User: The target is a carboxyltransferase domain-containing protein.

Target sequence: MESKTKTLLRVPVYYSDEFGLDIEQITKTKSLTSEELINLHSNIEYEVKMIGFNPGFAYLGDLDKKLRIPRLSKPRINLLPGSVGIAENRTGIYPFGGPGGWNILGRTPLKLFDDNKENPFLIKQDMRVKFDPITKKEFESFN

Starting antibody Fv, numbered sequentially along each chain: VH: EVQLVESGGGLVQPGGSLRLSCAASGFTFGHSYMHWVRQAPGKGLEWVAAIFPGNDDTYYADSVKGRFTISADTSKNTAYLQMNSLRAEDTAVYYCSRLEIDDPELVWGQGTLVTVSS VL: DIQMTQSPSSLSASVGDRVTITCRASQDIIFFLAWYQQKPGKAPKLLIYSAINLASGVPSRFSGSRSGTDFTLTISSLQPEDFATYYCQQLKSFPYTFGQGTKVEIK

Backbone model:
């Protein structure tokens, strides 16, 4: 079996208070600026450590030690699809709307699930993931 | 390693009460849903109840609502199922499990038998 | 509540046969479905999560698939140790309901 080069998936992320529900609390708790938070999160190529029970949800790691934070004490009920979060030493992206207990930093306009494709989930076990910060305008025009 | 150990099963008369315990280890107890699932002899699996111990959010199957109470003690890493007004149809092996939609692991205990009989 | 209709309730097959078991959800559950194997006297064991992902340590002869609200567990070449009862469970919304189970018997 030959060794294979892992595919790098670049994920655009709009880090904002509009979608990054926990940015303010994390920056306060960690004594970071929002810019520092974004740089620490986005400047790493992450490995897919495993695929979780939330369909298409990949556990990406390892998160910078400065960003490591416990899950929320109460999970949210209605996260938006594409919500980008952190918990413990992992980061990840919620493919669907619904409940989740991770701290949310922003939102990607990428579709993590596309039922029209032969393989409907974008992120696979053999990938690396890098987050690319984008502006609100870029998020809204992504289509 | 995540481990779950159920206890407290036994024989009880109809109308009686029993409290089951699920001792947990190997994870942050307050940050995962804990579930009870039961299986009557010769029958299929039935989801019974869930709790998020961090905030005591609880959910119940209609078949047990009003009679069973799920609770948790985070200082002991233990979930409980208080079963009141027991009926013959509550006879089952009761499993606890850790199942959280954004958690990487699914774990089941080995089960504890509850028999409701005169 | 979401009902899971599992079929067949039992089947008999020979070692080496391809076996399929189906579950139908009463509502769209996307890929929020798990498959379990249960042997007598034992707790259920996870086989497939997210409808299509093989759980750790599970043989590659097991696979899962989805077509709309119809879900299939396949055993590509049945082995003697695959004698068991199989359950699906939806994980989309509470209550997290199970299918009725399928008993697989080896001829």
């Amino acid at each position: 079996m030959e060794s294979k080069t892992k595919t790098l998936l670049r994920v655009p992320v709009y880090y904002s208070d509009e979608f990054g529900l926990d940015i303010e609390q994390i920056t306060k708790t960690k004594s970071l600026t929002s810019e520092e938070l974004i740089n620490l999160h986005s400047n790493i190529e992450y490995e897919v450590k495993m695929i979780g029970f939330n369909p298409g949800f990949a556990y990406l790691g390892d998160l910078d030690k400065k960003l490591r934070i416990p899950r929320l004490s109460k999970p949210r009920i209605n996260l938006l699809p594409g919500s980008v979060g952190i918990a413990e030493n992992r980061t990840g992206i919620y493919p669907f709307g619904g409940p989740g207990g991770w701290n949310i930093l922003g939102r990607t306009p990428l579709k993590l699930f596309d039922d029209n494709k032969e393989n409907p989930f974008l992120i696979k076990q053999d990938m690396r993931v890098k987050f690319d910060p984008i502006t609100k305008k870029e998020f809204e025009s992504f289509n | 390693e995540v481990q779950l150990v159920e206890s407290g099963g036994g024989l009880v008369q109809p109308g009686g009460s029993l409290r089951l315990s699920c001792a947990a280890s190997g994870f942050t107890f307050g940050h995962s849903y804990m579930h009870w699932v039961r299986q009557a002899p010769g029958k299929g699996l039935e989801w019974v109840a869930a709790i998020f111990p961090g905030n005591d959010d609880t959910y119940y199957a209609d078949s047990v609502k009003g009679r069973f109470t799920i609770s948790a003690d985070t200082s002991k890493n233990t979930a409980y199922l208080q079963m009141n007004s027991l009926r013959a149809e509550d006879t089952a092996v009761y499993y606890c499990s850790r199942l959280e939609i954004d958690d990487p692991e699914l774990v089941w205990g080995q089960g504890t038998l509850v028999t409701v009989s005169s | 509540d979401i009902q899971m209709t599992q079929s067949p309730s039992s089947l008999s097959a020979s070692v080496g046969d391809r076996v399929t078991i189906t579950c139908r959800a009463s509502q769209d559950i996307i890929f929020f479905l798990a498959w379990y194997q249960q042997k007598p006297g034992k707790a259920p064991k996870l086989l497939i999560y997210s409808a299509i992902n093989l759980a750790s340590g599970v043989p590659s002869r097991f696979s899962g698939s989805r077509s709309g609200t119809d879900f299939t567990l396949t055993i590509s070449s049945l082995q003697p140790e695959d004698f068991a009862t199989y359950y699906c469970q939806q994980l989309k919304s509470f209550p997290y309901t199970f299918g009725q189970g399928t008993k697989v018997e080896i001829k």

Reply: All structures and binding changes discussed here are predictions, not measurements.

User: Is VH P104M expected to enhance or reduce affinity?

Reply: It is expected to enhance it, and this mutant becomes the running best. In CDR-H3, Pro104 rests against target Met50 and Tyr59, whereas methionine reaches target Phe53 and Asn54. Its longer, flexible side chain may fit that loop better. VH His31 and Ile101 also gain contact with target Pro75.

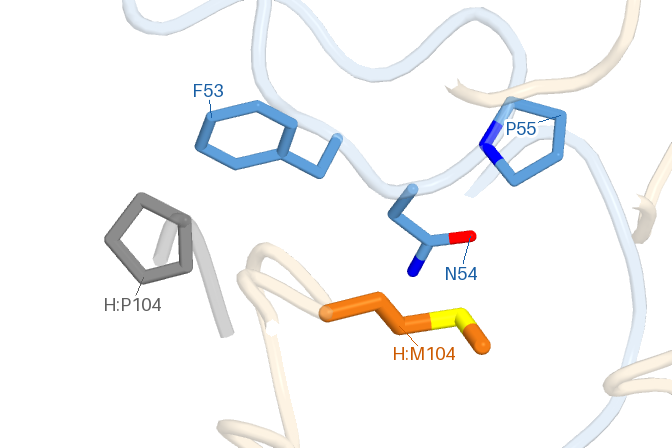
VH P104M near target Phe53 and Asn54, with the old binder overlaid on the new pose, the old side chain gray, the new orange and the target blue. In every panel, a dashed line is a polar contact in that particular model; the text goes by what most predictions agree on, which may be fewer bonds.

User: If we introduce VH Y33M and D102N with VL S50G, should we expect improvement?

Reply: No, expect a decline. VH Asn102 keeps the hydrogen bonds to target Tyr94 and Gly101 but, being neutral, loses the salt bridge to target Arg71. VL Gly50 loses serine's hydrogen bond to the target Phe53 backbone. Either loss could matter, while VH Tyr33 only grazes the target to begin with.

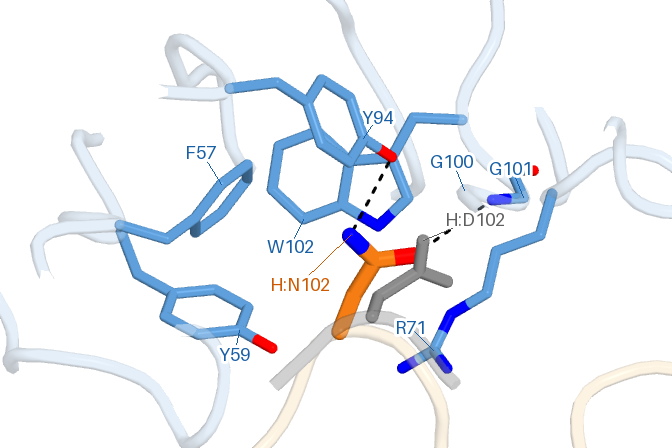
VH D102N among target Arg71, Tyr94, Gly101 and Trp102.

User: Is predicted binding preserved, improved or reduced following VH M104E with VL F32W and Y49F?

Reply: Reduced. VH Glu104 leaves target Phe53 and Asn54 for Met50, and a charge against that nonpolar side chain may be costly. VL Trp32 trades target Phe96 for Asn54, while VL Phe49 stays against target Phe53. No edit's effect is isolated.

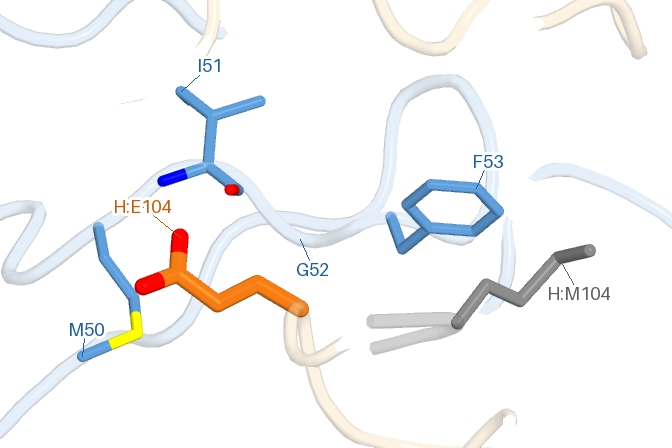
VH M104E near target Met50 and Phe53, with the old binder overlaid on the new pose.

User: In your view, is VH E100D with VL F31Y and F32W a gain or a loss?

Reply: A predicted gain, and all three edits carry forward. The shorter VH Asp100 keeps the salt bridge to target Arg71. In CDR-L1, both larger rings retain their earlier partners, with Tyr31 adding target Phe113 and Trp32 adding target Asn54. Broader packing or a better-placed acid could be responsible.

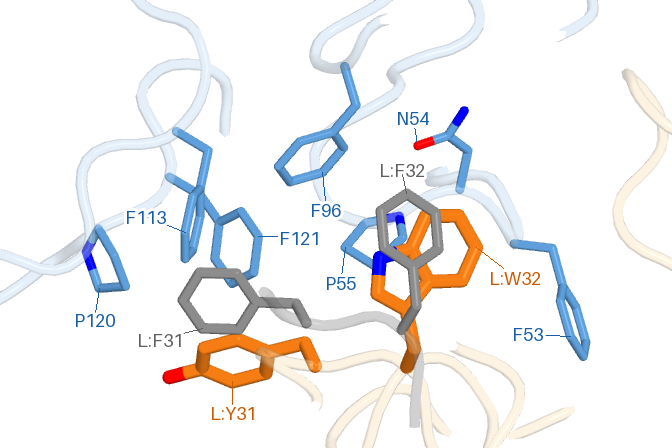
VL F31Y and F32W near target Asn54, Pro55, Phe96 and Phe113.

User: Would VH G54R and D102N with VL Y31R be a gain or a loss?

Reply: A large predicted loss, with no reliable placement on the target. In the running best, VH Asp102 pairs with target Arg71, VL Tyr31 lies on a proline and phenylalanine patch, and VH Gly54 has no stable contact. Removing the acid and charging that patch's partner are plausible causes.

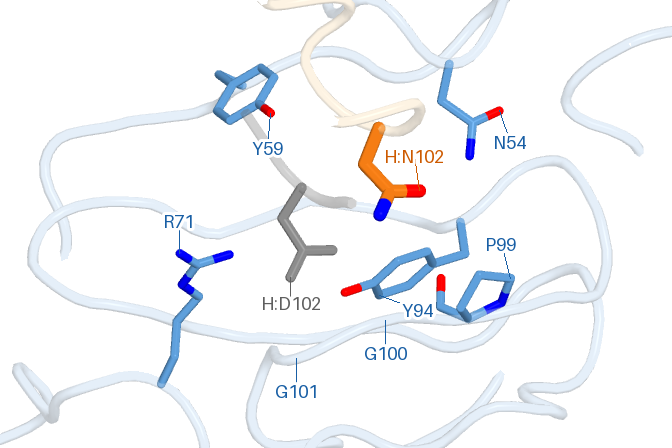
VH D102N near target Arg71 and Tyr94, with the mutant overlaid on the earlier pose.

User: Are VH N55H and L106N with VL Y31L expected to enhance or reduce affinity?

Reply: They are expected to reduce it sharply, and the new contacts are too uncertain to read. The edits remove VH Leu106 from target Phe53 and the VL Tyr31 ring from its nonpolar patch, perhaps weakening both sites. VH Asn55 has only a glancing contact with target Ile77 to lose.

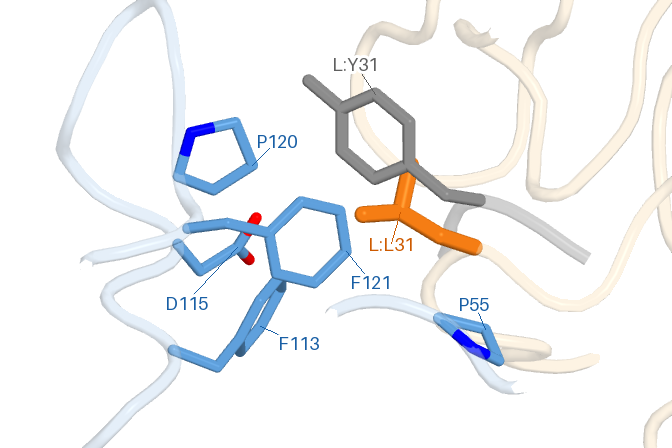
VL Y31L with target Pro55, Phe113, Pro120 and Phe121.

User: Should we expect VL I30Y, Y31L and Y49V to improve the binder?

Reply: No, expect a steep decline. VL Tyr30 only brushes target Phe113, where isoleucine packs, and VL Leu31 falls short of target Pro120. In the VL framework, Val49 keeps target Phe53 but loses Gly52 and the hydrogen bond to the Ile51 backbone. These losses probably add up.

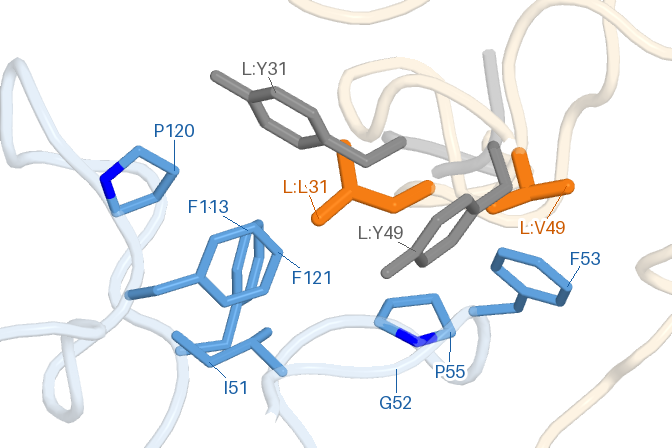
VL Y31L and Y49V near target Ile51, Phe53 and Pro120.

User: Is predicted binding preserved, improved or reduced following VH F52Y, L99R and I101L?

Reply: Greatly reduced. VH Tyr52 and Leu101 keep their predecessors' partners, including target Pro75. VH Leu99, however, sits against target Phe53, and arginine finds no lasting contact. Replacing that hydrophobic side chain with a charged one is the likeliest cause, though it is not tested alone.

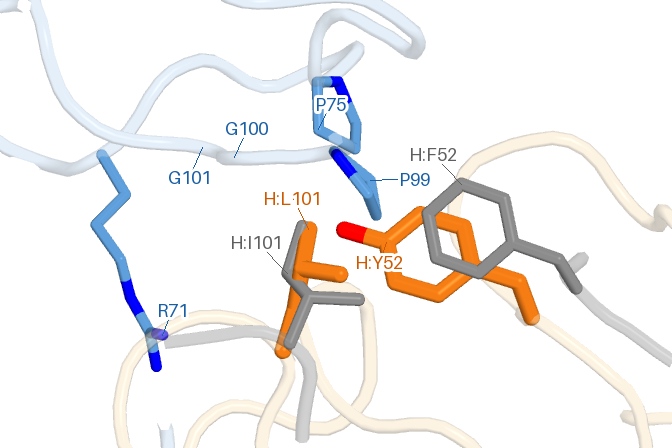
VH I101L and F52Y near target Pro75, Pro99 and Gly100.

User: Do you read VH G30I, P53V and G54A as a gain or a loss?

Reply: A predicted gain, making this mutant the running best. The two glycines offer little contact, whereas Ile30 in CDR-H1 meets target Lys74 and Pro75, and Ala54 in CDR-H2 meets the same proline. Added nonpolar surface may help, although VH Val53, without a stable contact, could act through loop shape.

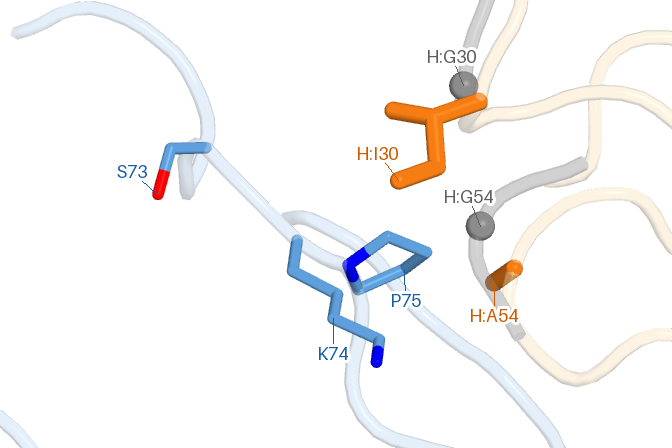
VH G30I and G54A beside target Ser73, Lys74 and Pro75.

User: Would VH D103S with VL Y31W and Y49A be a gain or a loss?

Reply: Neither, by prediction, so the running best stands. VH Ser103 exchanges a backbone hydrogen bond to target Tyr59 for bonds to Phe53 and Asn54. VL Trp31 keeps its patch except for target Phe113, and VL Ala49 loses the bond to target Ile51. The new bonds may offset the losses.

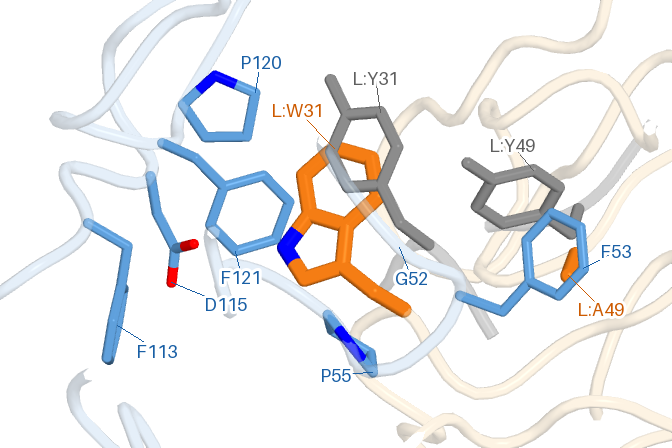
VL Y31W and Y49A near target Phe53, Pro55 and Phe121.

User: Are VH D100N, I101V and M104V expected to enhance or reduce affinity?

Reply: A large reduction is expected. VH Asn100 loses the salt bridge to target Arg71, and the smaller VH Val101 keeps target Pro99 but not Pro75 or Gly100. VH Val104 shifts from target Phe53 and Asn54 to Met50, Gly52 and Tyr59. CDR-H3 seems to suffer from losing charge and reach together.

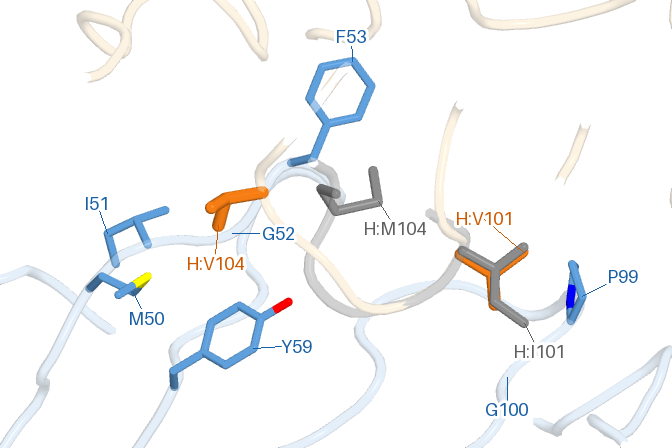
VH M104V and I101V near target Met50, Phe53, Tyr59 and Pro99.

User: If we introduce VH Y33R with VL Y31D and S50G, should we expect improvement?

Reply: No, expect weaker binding. VL Asp31 retains target Pro55 but loses Phe113, Pro120 and Phe121, suggesting that a short acid suits this oily surface poorly. VL Gly50 again drops the hydrogen bond to target Phe53, and VH Arg33 finds no steady partner.

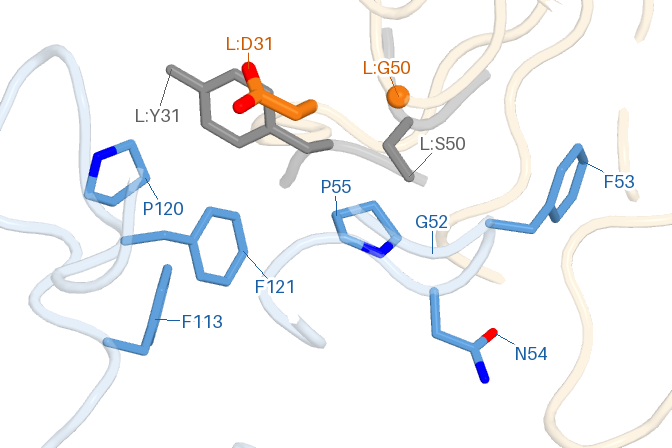
VL Y31D and S50G near target Phe53, Pro55 and Phe121.

User: Is predicted binding preserved, improved or reduced following VL Y31F?

Reply: Preserved, and the running best keeps tyrosine. Phenylalanine covers the same target residues, Pro55, Phe113, Pro120 and Phe121. This single edit suggests that the ring does the work and the hydroxyl adds little.

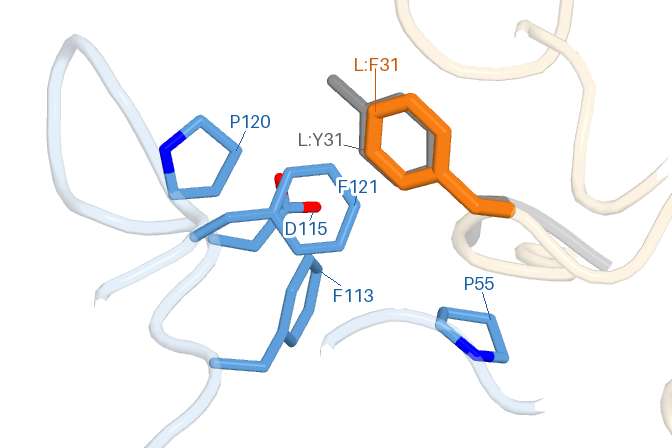
VL Y31F with target Pro55, Phe113, Pro120 and Phe121.

User: Does VH T28S look like a gain or a loss?

Reply: A wash in the predictions, so it is not kept. Threonine and serine both merely skim target Arg71 from CDR-H1, so the methyl group seems dispensable. VH Ile30 also slips off target Lys74 and Pro75 without evident cost.

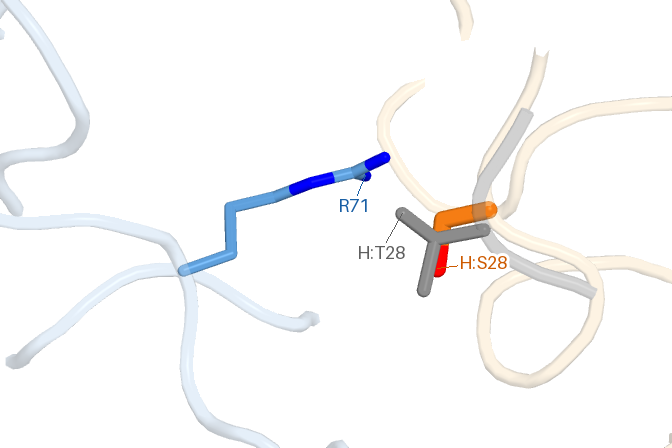
VH T28S beside target Arg71.

User: Would VH D103N with VL Y31H and S50R be a gain or a loss?

Reply: A large predicted loss, leaving no trustworthy pose to explain it. VH Asp103 bonds to target Tyr59 through its backbone, which asparagine could also do. Possibly VL His31 is too polar for its patch, or VL Arg50 too bulky where serine bonds to target Phe53.

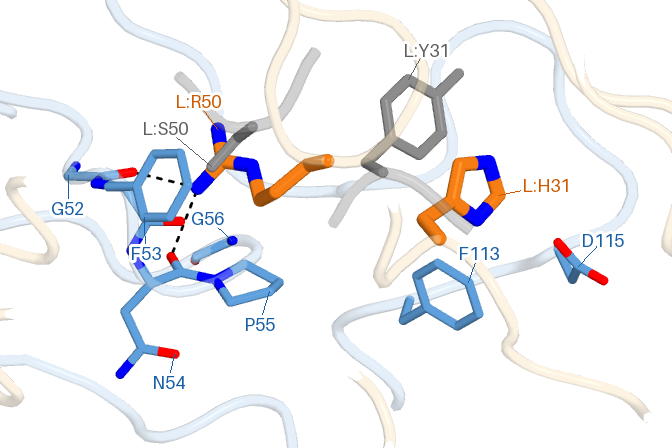
VL Y31H and S50R with target Phe53, Pro55 and Phe113.

User: Is VL W32S expected to enhance or reduce affinity?

Reply: It is expected to do neither, and the running best is unchanged. VL Trp32 lies against target Asn54, Pro55 and Phe96, while serine hardly reaches that proline. The ring's contacts apparently contribute little overall, which cautions against crediting it for the earlier gain.

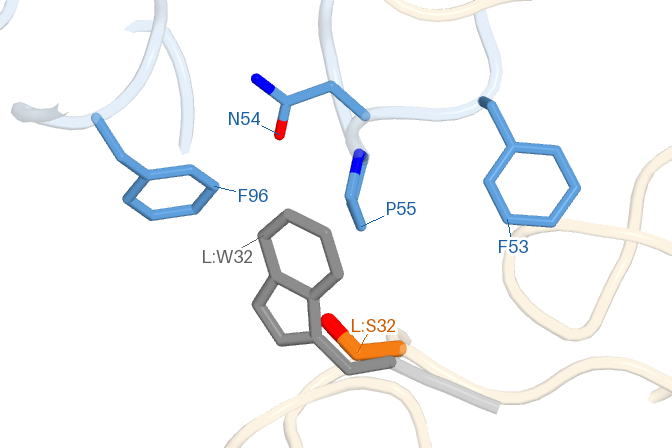
VL W32S near target Asn54, Pro55 and Phe96.

User: Should we expect VH I30W with VL W32N and A34W to improve the binder?

Reply: Yes, improvement is expected, and this mutant becomes the running best. VL Trp34 packs against target Phe53, which alanine scarcely reaches, while VL Asn32 gives up the seemingly dispensable ring contacts. VH Trp30 keeps target Lys74 but loses Pro75, and VH Asp103 gains a salt bridge to target Arg71. Better enclosure of target Phe53 is a plausible reason, but no edit is isolated.

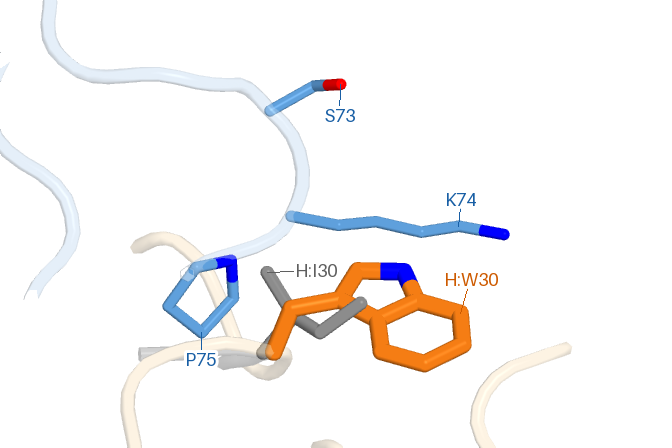
VH I30W beside target Ser73, Lys74 and Pro75.

User: Which design is best overall, and what does this target want from a binder?

Reply: The best is predicted to bind far better than the start. It carries VH G30W, P53V, G54A, E100D and P104M with VL F31Y, F32N and A34W.

Its sequence: VH: EVQLVESGGGLVQPGGSLRLSCAASGFTFWHSYMHWVRQAPGKGLEWVAAIFVANDDTYYADSVKGRFTISADTSKNTAYLQMNSLRAEDTAVYYCSRLDIDDMELVWGQGTLVTVSS VL: DIQMTQSPSSLSASVGDRVTITCRASQDIIYNLWWYQQKPGKAPKLLIYSAINLASGVPSRFSGSRSGTDFTLTISSLQPEDFATYYCQQLKSFPYTFGQGTKVEIK

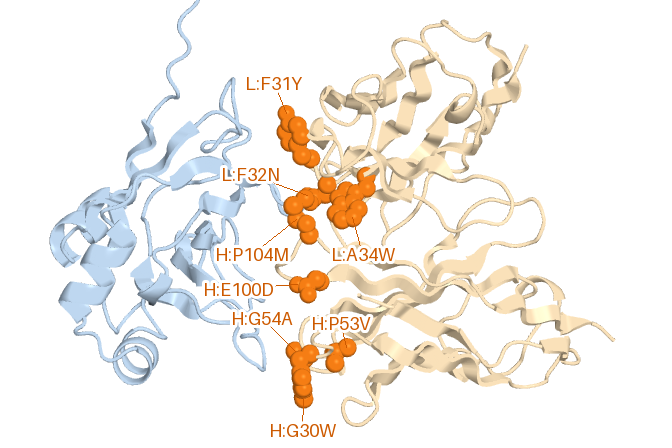
The whole final complex, with the target pale blue, the binder pale orange and side chains differing from the start as orange spheres.

The predictions favor hydrophobic side chains around target Phe53, supplied by VH Leu99 and Met104 and VL Trp34, Leu46 and Tyr49, with only the methionine's benefit shown by a single edit. They favor CDR-H3 acids facing target Arg71: VH Asp100, Asp103 and Asp102, the last also bonding to target Tyr94 and Gly101.

They also favor phenylalanine or tyrosine at VL 31 against target Phe113, Pro120 and Phe121, a small hydrogen-bonding serine at VL 50, and nonpolar contact with target Pro75 from VH Ala54 and Ile101. VH 28 and VL 32 tolerate smaller side chains.

The predictions argue against neutralizing VH 100 or 102, putting a charge at VH 99 or 104, replacing VL Ser50 with glycine or arginine, and removing the hydrophobic ring at VL 31. Each of these warnings rests on mutants with several edits, so the individual costs remain inferred.